# Designing a minibinder against a PNKP phosphatase domain

The binder covers a surface where a helix of the target lies beside several strands, presenting leucine, valine and phenylalanine side chains among charged ones. The target is a polynucleotide kinase PNKP phosphatase domain-containing protein from Thermoproteaceae, and the sequence shown may be one domain of it.

Target sequence: MGIKYVSFDIDGVLVDSENRLRLCLKPNNEVDWDCFLDCNKLFMDSPKPRNISLLKLLRDRGFGIIIVTGRRESMRECTISQLRSFGVKEFDELFMRPDNNTQPDPIYKSWIIKNIMRRYEILVHFDDNANTVSTLVSNGIDAVVIS

The minibinder has 67 residues and meets this surface with two helices and the loop between them.

Starting design: MLKIKFSPDSSESEKKELLAEGLEYLANLPDDEITEEEEEMLEAVADLIEAMARRRDRDRDRDRDRD

The two are predicted to dock like this:
């Protein structure tokens, strides 16, 4: 009966983190996650203005905004600061990965979004990772790819 | 030119497919020259999401009234 929400990922959706990712590739092309999930490297990022505009538009239309990220909880303050600097200032909740969680993003996000949906009606989740979207949909969670 | 047309009567599955198509269209727009077309597509995407939300309200209201 209440407010309907939409949820957004951060990296690859609200934030272009390609430069940071490229810096954090190991010689075998696997991601060094301790490198990538590091507040001191966020300066390399840029906003994704088209997707941020969508977030703002949906907020203006009366949707609640939830942000769900694979970034570690210890990055909360630097993440909020970055989002504010990119114009993302109005959102209702920010859910982050516990620092000791090492699950792949599709698994973690399926779990956390199911948990969130116990209290929030999420209409759709926006994510840039097709595997994450496919996993969410297979679990009955509406999700779409956004780049 | 906007490539997405939708009806309030479209199924939820059709609306989800149109949403994905609209977002893909936006991702493929040139960054530099088509701000008016970008704005129109963003509004169309928002309209589609709003229609999905209104459908859920109608379905919930019908179920509650029957119970």
């Amino acid at each position: 009966m209440g407010i309907k929400y939409v949820s957004f990922d951060i990296d690859g959706v609200l934030v272009d983190s390609e430069n940071r990712l490229r810096l954090c590739l190991k010689p075998n092309n696997e991601v060094d996650w301790d490198c990538f999930l590091d507040c001191n490297k966020l300066f390399m990022d840029s906003p994704k203005p088209r997707n941020i505009s969508l977030l703002k538009l949906l907020r203006d239309r009366g949707f609640g905004i939830i942000i769900v990220t694979g970034r570690r909880e210890s990055m909360r303050e630097c993440t909020i600061s970055q989002l504010r600097s990119f114009g993302v200032k109005e959102f209702d909740e920010l859910f982050m990965r516990p620092d000791n969680n090492t699950q792949p993003d599709p698994i973690y996000k399926s779990w956390i979004i199911k948990n969130i949906m116990r209290r929030y009606e999420i209409l759709v989740h926006f994510d840039d990772n097709a595997n994450t979207v496919s996993t969410l949909v297979s679990n009955g969670i509406d999700a779409v790819v956004i780049s | 030119m906007l490539k997405i047309k939708f009806s309030p009567d479209s199924s939820e599955s059709e609306k989800k497919e149109l949403l994905a198509e609209g977002l893909e269209y936006l991702a493929n727009l040139p960054d530099d020259e088509i701000t008016e077309e970008e704005e129109e597509m963003l509004e169309a995407v928002a309209d589609l999401i709003e229609a999905m939300a209104r459908r859920r309200d109608r379905d919930r209201d019908r179920d509650r009234d029957r119970d």

All structures and binding outcomes here come from computation, not experiment. Each step mutates the running best and is compared with it. Residues belong to the binder unless marked as the target's.

## Step 1

Lys16Ala + Pro30Val + Asp57Glu + Arg60Tyr is predicted to weaken binding greatly. In the starting design, Lys16, Asp57 and Arg60 form salt bridges with target Asp142, Lys4 and Glu121, respectively. The variant cannot be placed reliably on the target. Removing two positive charges is a plausible cause, though no mutation is isolated.

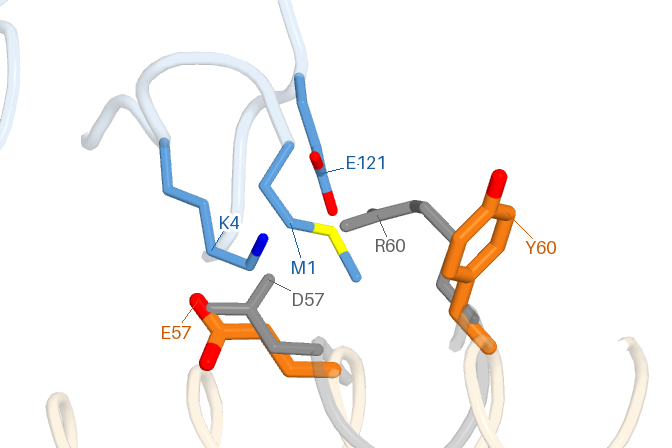
Asp57Glu and Arg60Tyr near target Met1, Lys4 and Glu121, with old side chains gray, new ones orange and target residues blue. These views use one predicted model apiece and draw its polar contacts as dashes; the text goes by what most predictions agree on, which may be fewer bonds.

## Step 2

With Ala27Glu + Glu43Asp, predicted binding is reduced. Glu27, in helix 1, gains packing against target Ser147. In helix 2, Asp43 keeps the salt bridge to target Arg61 but loses contact with target Leu57, and Met52 leaves target Leu123. Glutamate's extra methylene may let position 43 pair its charge and pack at once.

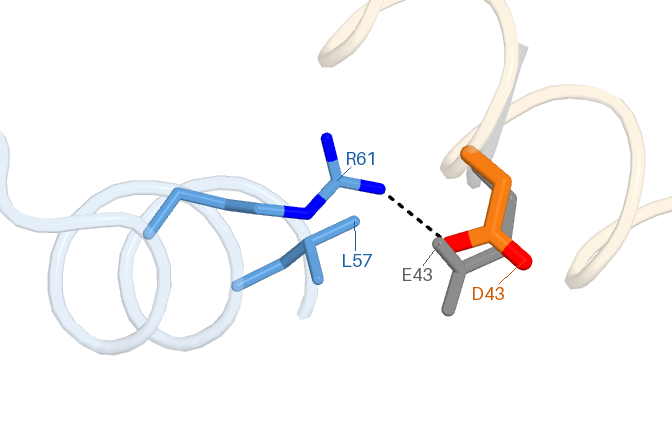
Glu43Asp beside target Leu57 and Arg61.

## Step 3

Pro8Asp is predicted to strengthen binding and is carried forward. Neither residue at this loop position makes a lasting contact with the target. Elsewhere, Pro30 gains a backbone hydrogen bond to target Arg50, so the effect appears indirect.

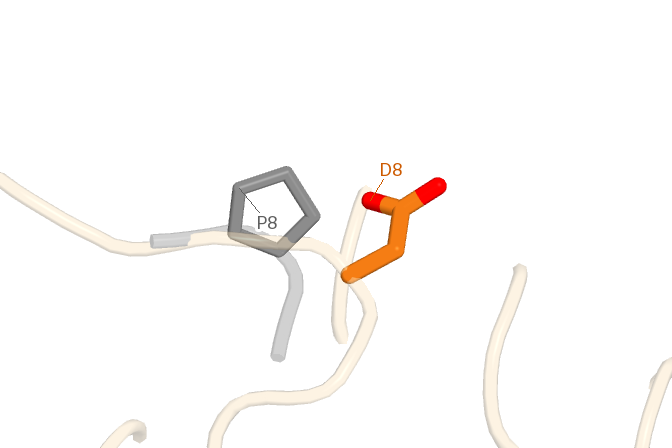
Pro8Asp, with no target residue close enough to draw.

## Step 4

Asp31Tyr + Ile34Trp + Val45Phe + Glu50Asp sharply reduces predicted binding. The new loop aromatics rest against target Pro49 and Arg50, but Glu38 stops packing on that arginine. Phe45 only grazes target Leu54, where valine sat closely. Asp50 retains the salt bridge to target Arg61 without glutamate's packing against it. The new contacts apparently fail to repay those lost.

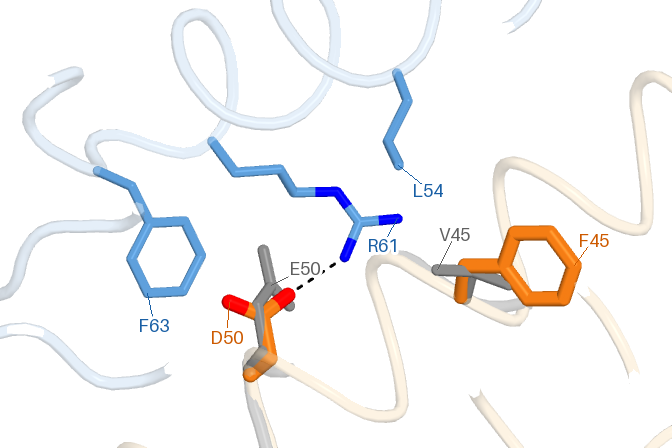
Glu50Asp and Val45Phe with target Leu54, Arg61 and Phe63.

## Step 5

Predicted binding is much reduced by Leu42Val + Glu43Gln + Val45Tyr + Ile49Val, all in helix 2. Positions 42, 45 and 49 each touch more of the target, but Gln43 trades the salt bridge with target Arg61 for a hydrogen bond and leaves target Leu57. Leu19 and Leu23 also lose target Val144, suggesting that repacking one helix unsettles the other.

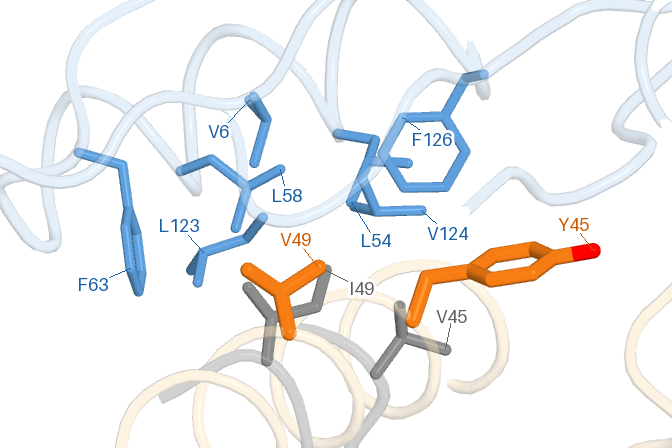
Ile49Val and Val45Tyr among target residues including Leu54, Leu58, Phe63 and Phe126.

## Step 6

Glu38Asn + Met41Ile improves predicted binding, and both mutations join the running best. Asn38 gives up glutamate's salt bridge and packing with target Arg50, while position 41 has no stable target contact before or after. The contacts do not explain the gain.

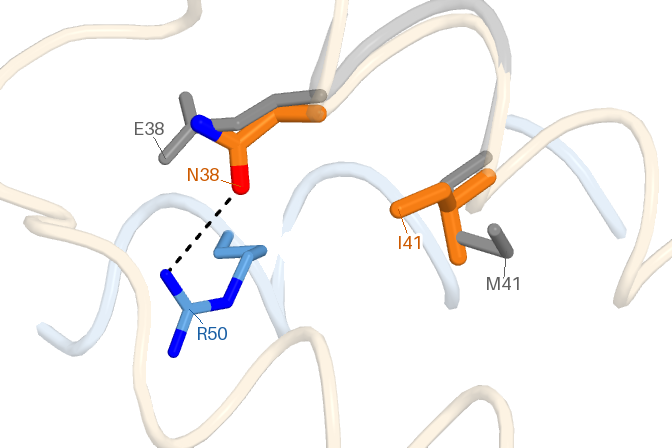
Glu38Asn and Met41Ile with target Arg50.

## Step 7

Ile49Val, now alone, is predicted to weaken binding. Isoleucine reaches from helix 2 to target Leu58, Phe63 and Phe126, whereas valine, one carbon smaller, misses the last of these. Glu12 also comes near the like charge of target Asp142. The hydrophobic patch seems better filled by isoleucine.

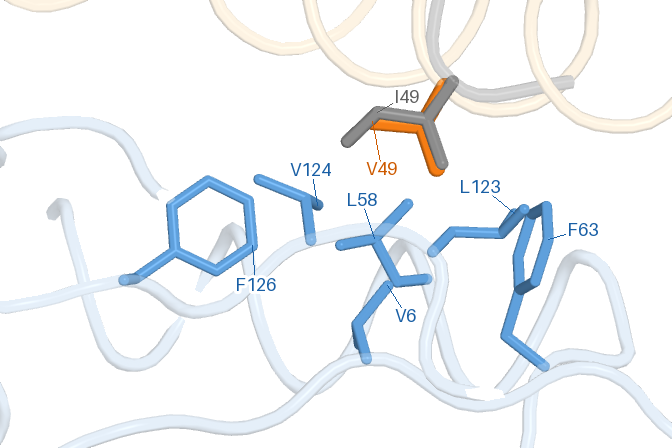
Ile49Val amid target residues including Leu58, Phe63 and Phe126.

## Step 8

Lys16Arg + Leu26Gln, in helix 1, brings a large drop in predicted binding. Arg16 keeps the salt bridge to target Asp142 and adds packing on target Val137 and Val144. Gln26 preserves leucine's contacts with target Arg50. However, Leu23 loses target Val144, and Glu12 approaches target Asp142. Arginine may crowd Leu23, or a polar residue at 26 may destabilize the binder.

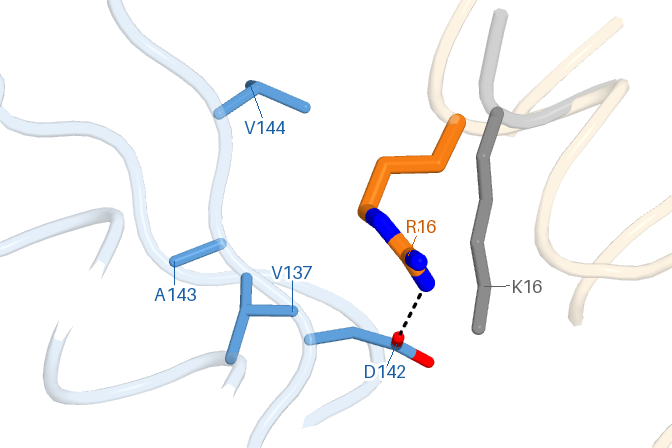
Lys16Arg beside target Val137, Asp142, Ala143 and Val144.

## Step 9

After Asp31Leu + Asp47Glu + Glu50Gly + Arg56Gln, predicted binding is greatly reduced. Arg56 forms salt bridges with target Glu121 and Asp142 and hydrogen bonds to the backbone of target Ile122 and Leu123. Neutral glutamine replaces this network with a hydrogen bond to target Lys4. Glu47 still pairs with target Arg61, but Gly50 cannot, and Leu31 leaves target Arg50. The losses at 50 and 56 are the likeliest causes.

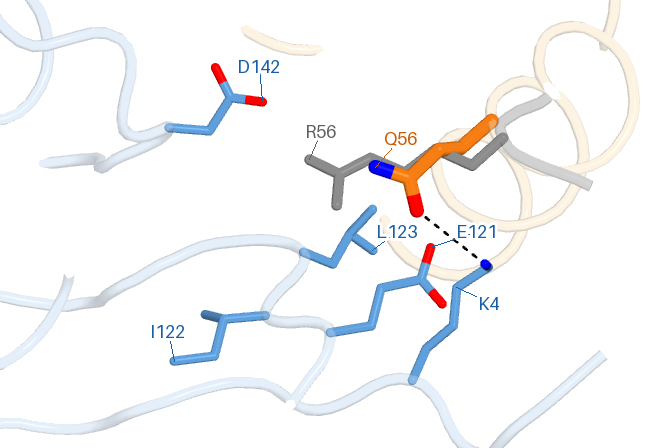
Arg56Gln with target Lys4, Glu121, Ile122, Leu123 and Asp142.

## Step 10

Leu19Ile + Ile34Leu + Asn38Glu + Val45Leu is predicted to strengthen binding and becomes the running best. Leu34, in the loop, settles against target Arg50, and the restored Glu38 pairs with its charge. This may suit arginine, which has a hydrocarbon stem as well as a charged tip. Ile19 stays on target Val144, while Leu45 gives up valine's contact with target Leu54. No single mutation can take the credit.

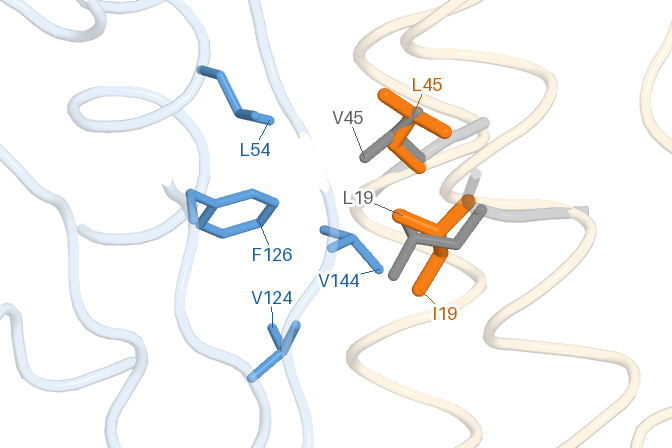
Leu19Ile and Val45Leu with target Leu54, Val124, Phe126 and Val144.

## Step 11

Lys16Arg + Ala46Leu + Glu50Ile + Ala53Asp weakens predicted binding severely, leaving no dependable model of the complex. In the running best, Ala46 lies against target Leu57 and Arg61, and Ala53 against target Lys4 and Phe63. Bulk or charge may fit poorly in these spaces, and Ile50 cannot keep the salt bridge to target Arg61.

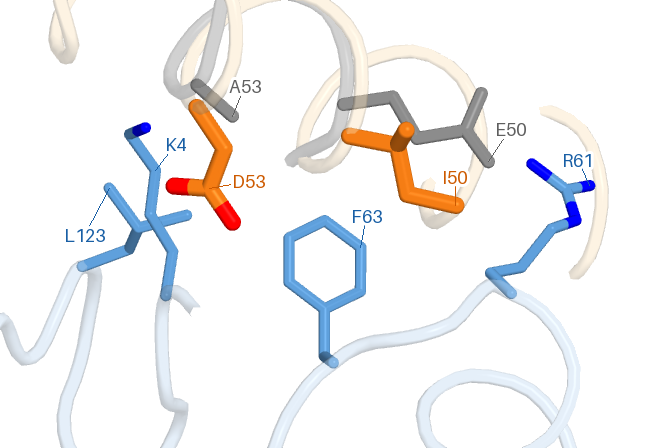
Ala53Asp and Glu50Ile, laid onto the earlier design's pose, near target Lys4, Arg61, Phe63 and Leu123.

## Step 12

With Ser7Asn + Leu45Ala, predicted binding falls steeply. Neither position has a persistent target contact before or after, yet Ile19 and Leu23 both lose target Val144. One interpretation is that Leu45 supports helix 1 from within the binder, a role for which alanine is too small.

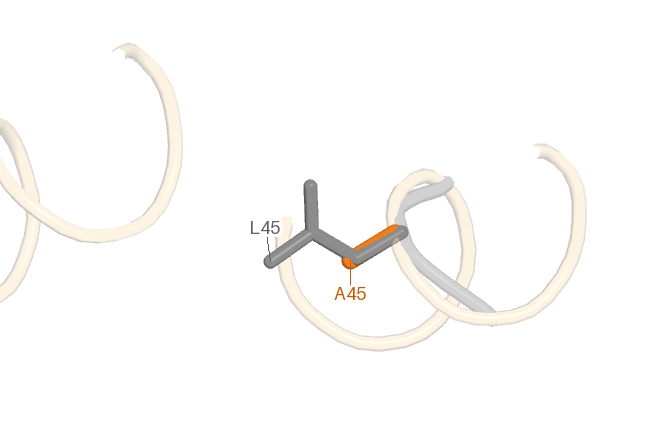
Leu45Ala, with no target residue near enough to show.

## Step 13

Leu23Phe + Leu29Glu + Glu38Leu + Ala46Arg is predicted to weaken binding greatly. No trustworthy pose emerges, so only the old contacts offer clues. Phenylalanine may overfill the place of Leu23 against target Phe126, Val144 and Ile146. Leu38 cannot pair with target Arg50, and Arg46 would put a positive charge beside target Arg61.

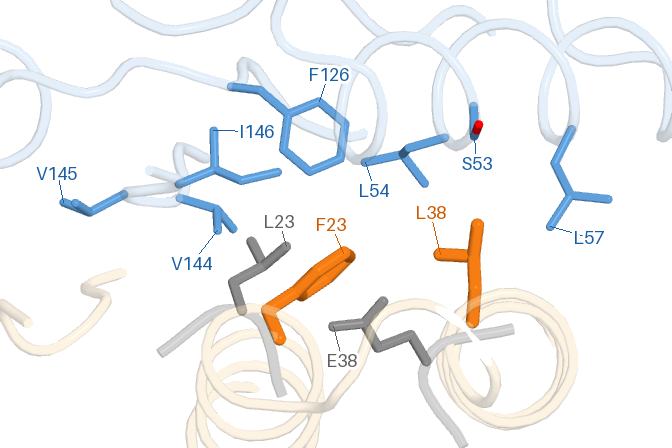
Leu23Phe and Glu38Leu with target residues including Leu54, Phe126, Val144 and Ile146.

## Step 14

For Leu26Glu + Asp31Tyr + Asp47Trp + Asp57Tyr, predicted binding is much reduced, and the binder's placement is uncertain. Asp31, Asp47 and Asp57 pair with target Arg50, Arg61 and Lys4, respectively, and Leu26 leans on target Arg50. Uncharged aromatics cannot form those salt bridges, which probably contributes to the loss.

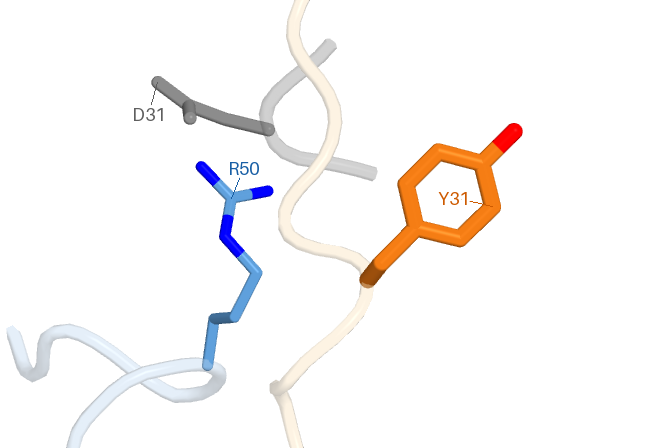
Asp31Tyr, laid onto the earlier design's pose, beside target Arg50.

## Step 15

Glu12Ile + Lys15Leu + Ile19Leu + Ala44Ser improves predicted binding, and all four are kept. Ile12 removes a negative charge near target Asp142. Leu19 reaches target Val124 as well as Val144, and Arg56 regains its hydrogen bond to the backbone of target Leu123. Positions 15 and 44 make no consistent target contact. Less repulsion and better packing may both contribute.

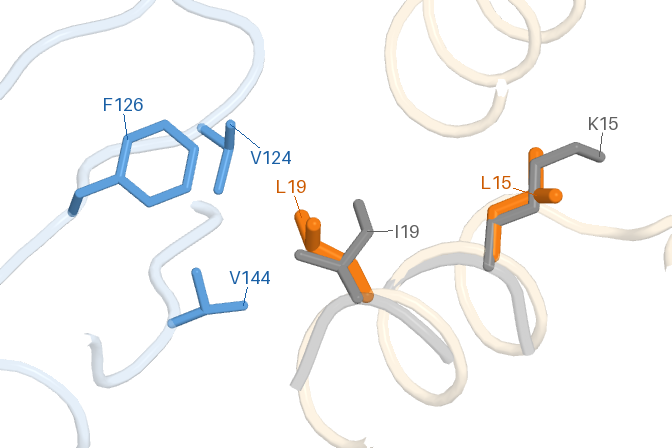
Ile19Leu and Lys15Leu with target Val124, Phe126 and Val144.

## Step 16

Leu23Ala + Glu43Asp + Ile49Gly + Ala53Asp greatly reduces predicted binding, and the binder shifts on the target. Gly49 has no side chain to cover target Leu58 and Phe63, Ala23 loses target Ile146, and Asp43 again loses target Leu57. Asp53 pairs with target Lys4 but sits near the like charge of target Glu121. Lost hydrophobic bulk probably drives the shift.

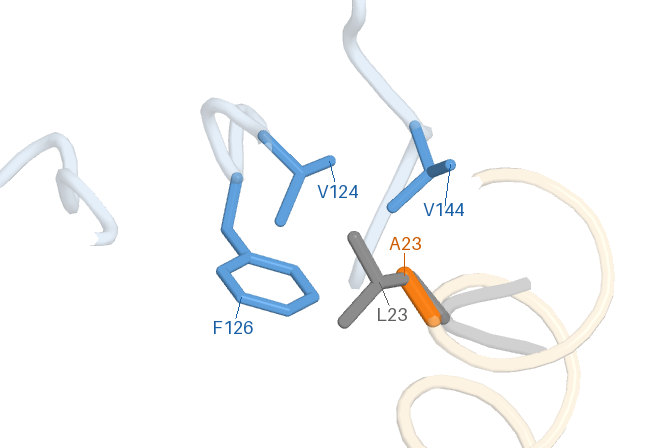
Leu23Ala, with the old binder laid onto the new pose, near target Val124, Phe126 and Val144.

## Step 17

Lys16Asp + Leu26Ile + Glu43Ala + Ala53Leu leaves predicted binding far weaker. Asp16 turns a salt bridge with target Asp142 into a likely repulsion. Ile26 keeps the backbone hydrogen bond to target Arg50 but not the packing, and Ala43 scarcely reaches target Leu57 and Arg61. Leu53 still touches target Lys4, whose salt bridge with Asp57 disappears.

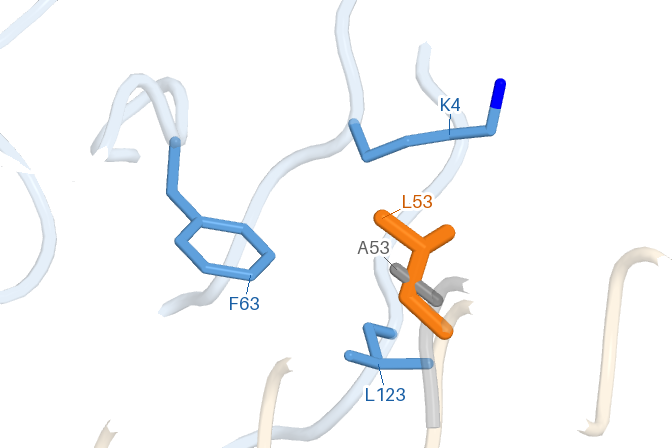
Ala53Leu beside target Lys4, Phe63 and Leu123.

## Step 18

With Ala20Met, predicted binding is essentially unchanged, so the running best stays. Methionine packs against target Val144, which alanine only brushes. Meanwhile Leu19 loses target Val124, and Arg56 loses its hydrogen bond to the backbone of target Leu123. Gains and losses appear to cancel.

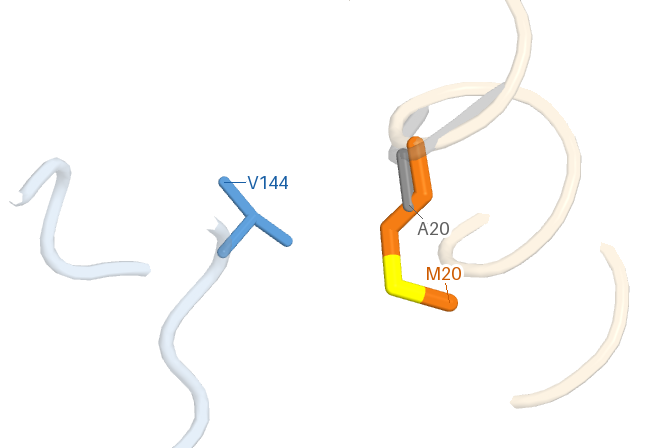
Ala20Met next to target Val144.

## What the predictions favor

The best design overall comes from step 15, with predicted binding greatly improved over the start. It carries Pro8Asp + Glu12Ile + Lys15Leu + Ile34Leu + Met41Ile + Ala44Ser + Val45Leu, with positions 19 and 38 back at their original residues.

Final design: MLKIKFSDDSSISELKELLAEGLEYLANLPDDELTEEEEEILESLADLIEAMARRRDRDRDRDRDRD

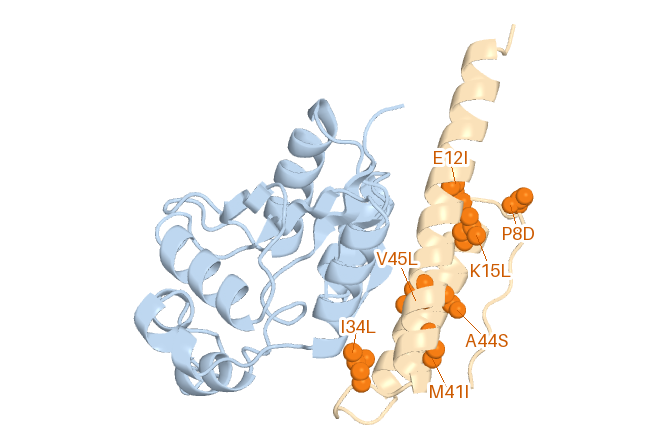
The final complex, with the target pale blue, the binder pale orange and side chains that differ from the start as orange spheres.

The predictions favor an aliphatic center. Leu19 and Leu23 together cover target Val124, Phe126, Val144 and Ile146, Leu42 meets target Leu54, and Ile49 meets target Leu58 and Phe63. Alanine suits the close approaches at 46 and 53, and Leu45 may support the fold.

Around this center, they favor complementary charge: Lys16 and Arg56 for target Asp142, Arg60 for target Glu121, Asp57 for target Lys4, and Glu43, Asp47 and Glu50 for target Arg61. Long side chains do double duty, since Glu43 and Glu50 also pack and Arg56 also hydrogen bonds to the target backbone. Leu26, Leu34 and Glu38 surround target Arg50, although step 6 suggests the Glu38 salt bridge is dispensable.

The predictions disfavor shrinking Ile49. On evidence from combined mutations, they also disfavor resizing Leu23, enlarging Ala46 or Ala53, placing acids near target Asp142, and trading salt bridges for aromatics. Extra contacts are no guarantee of better predicted binding, especially when Leu23 loses its place on target Val144.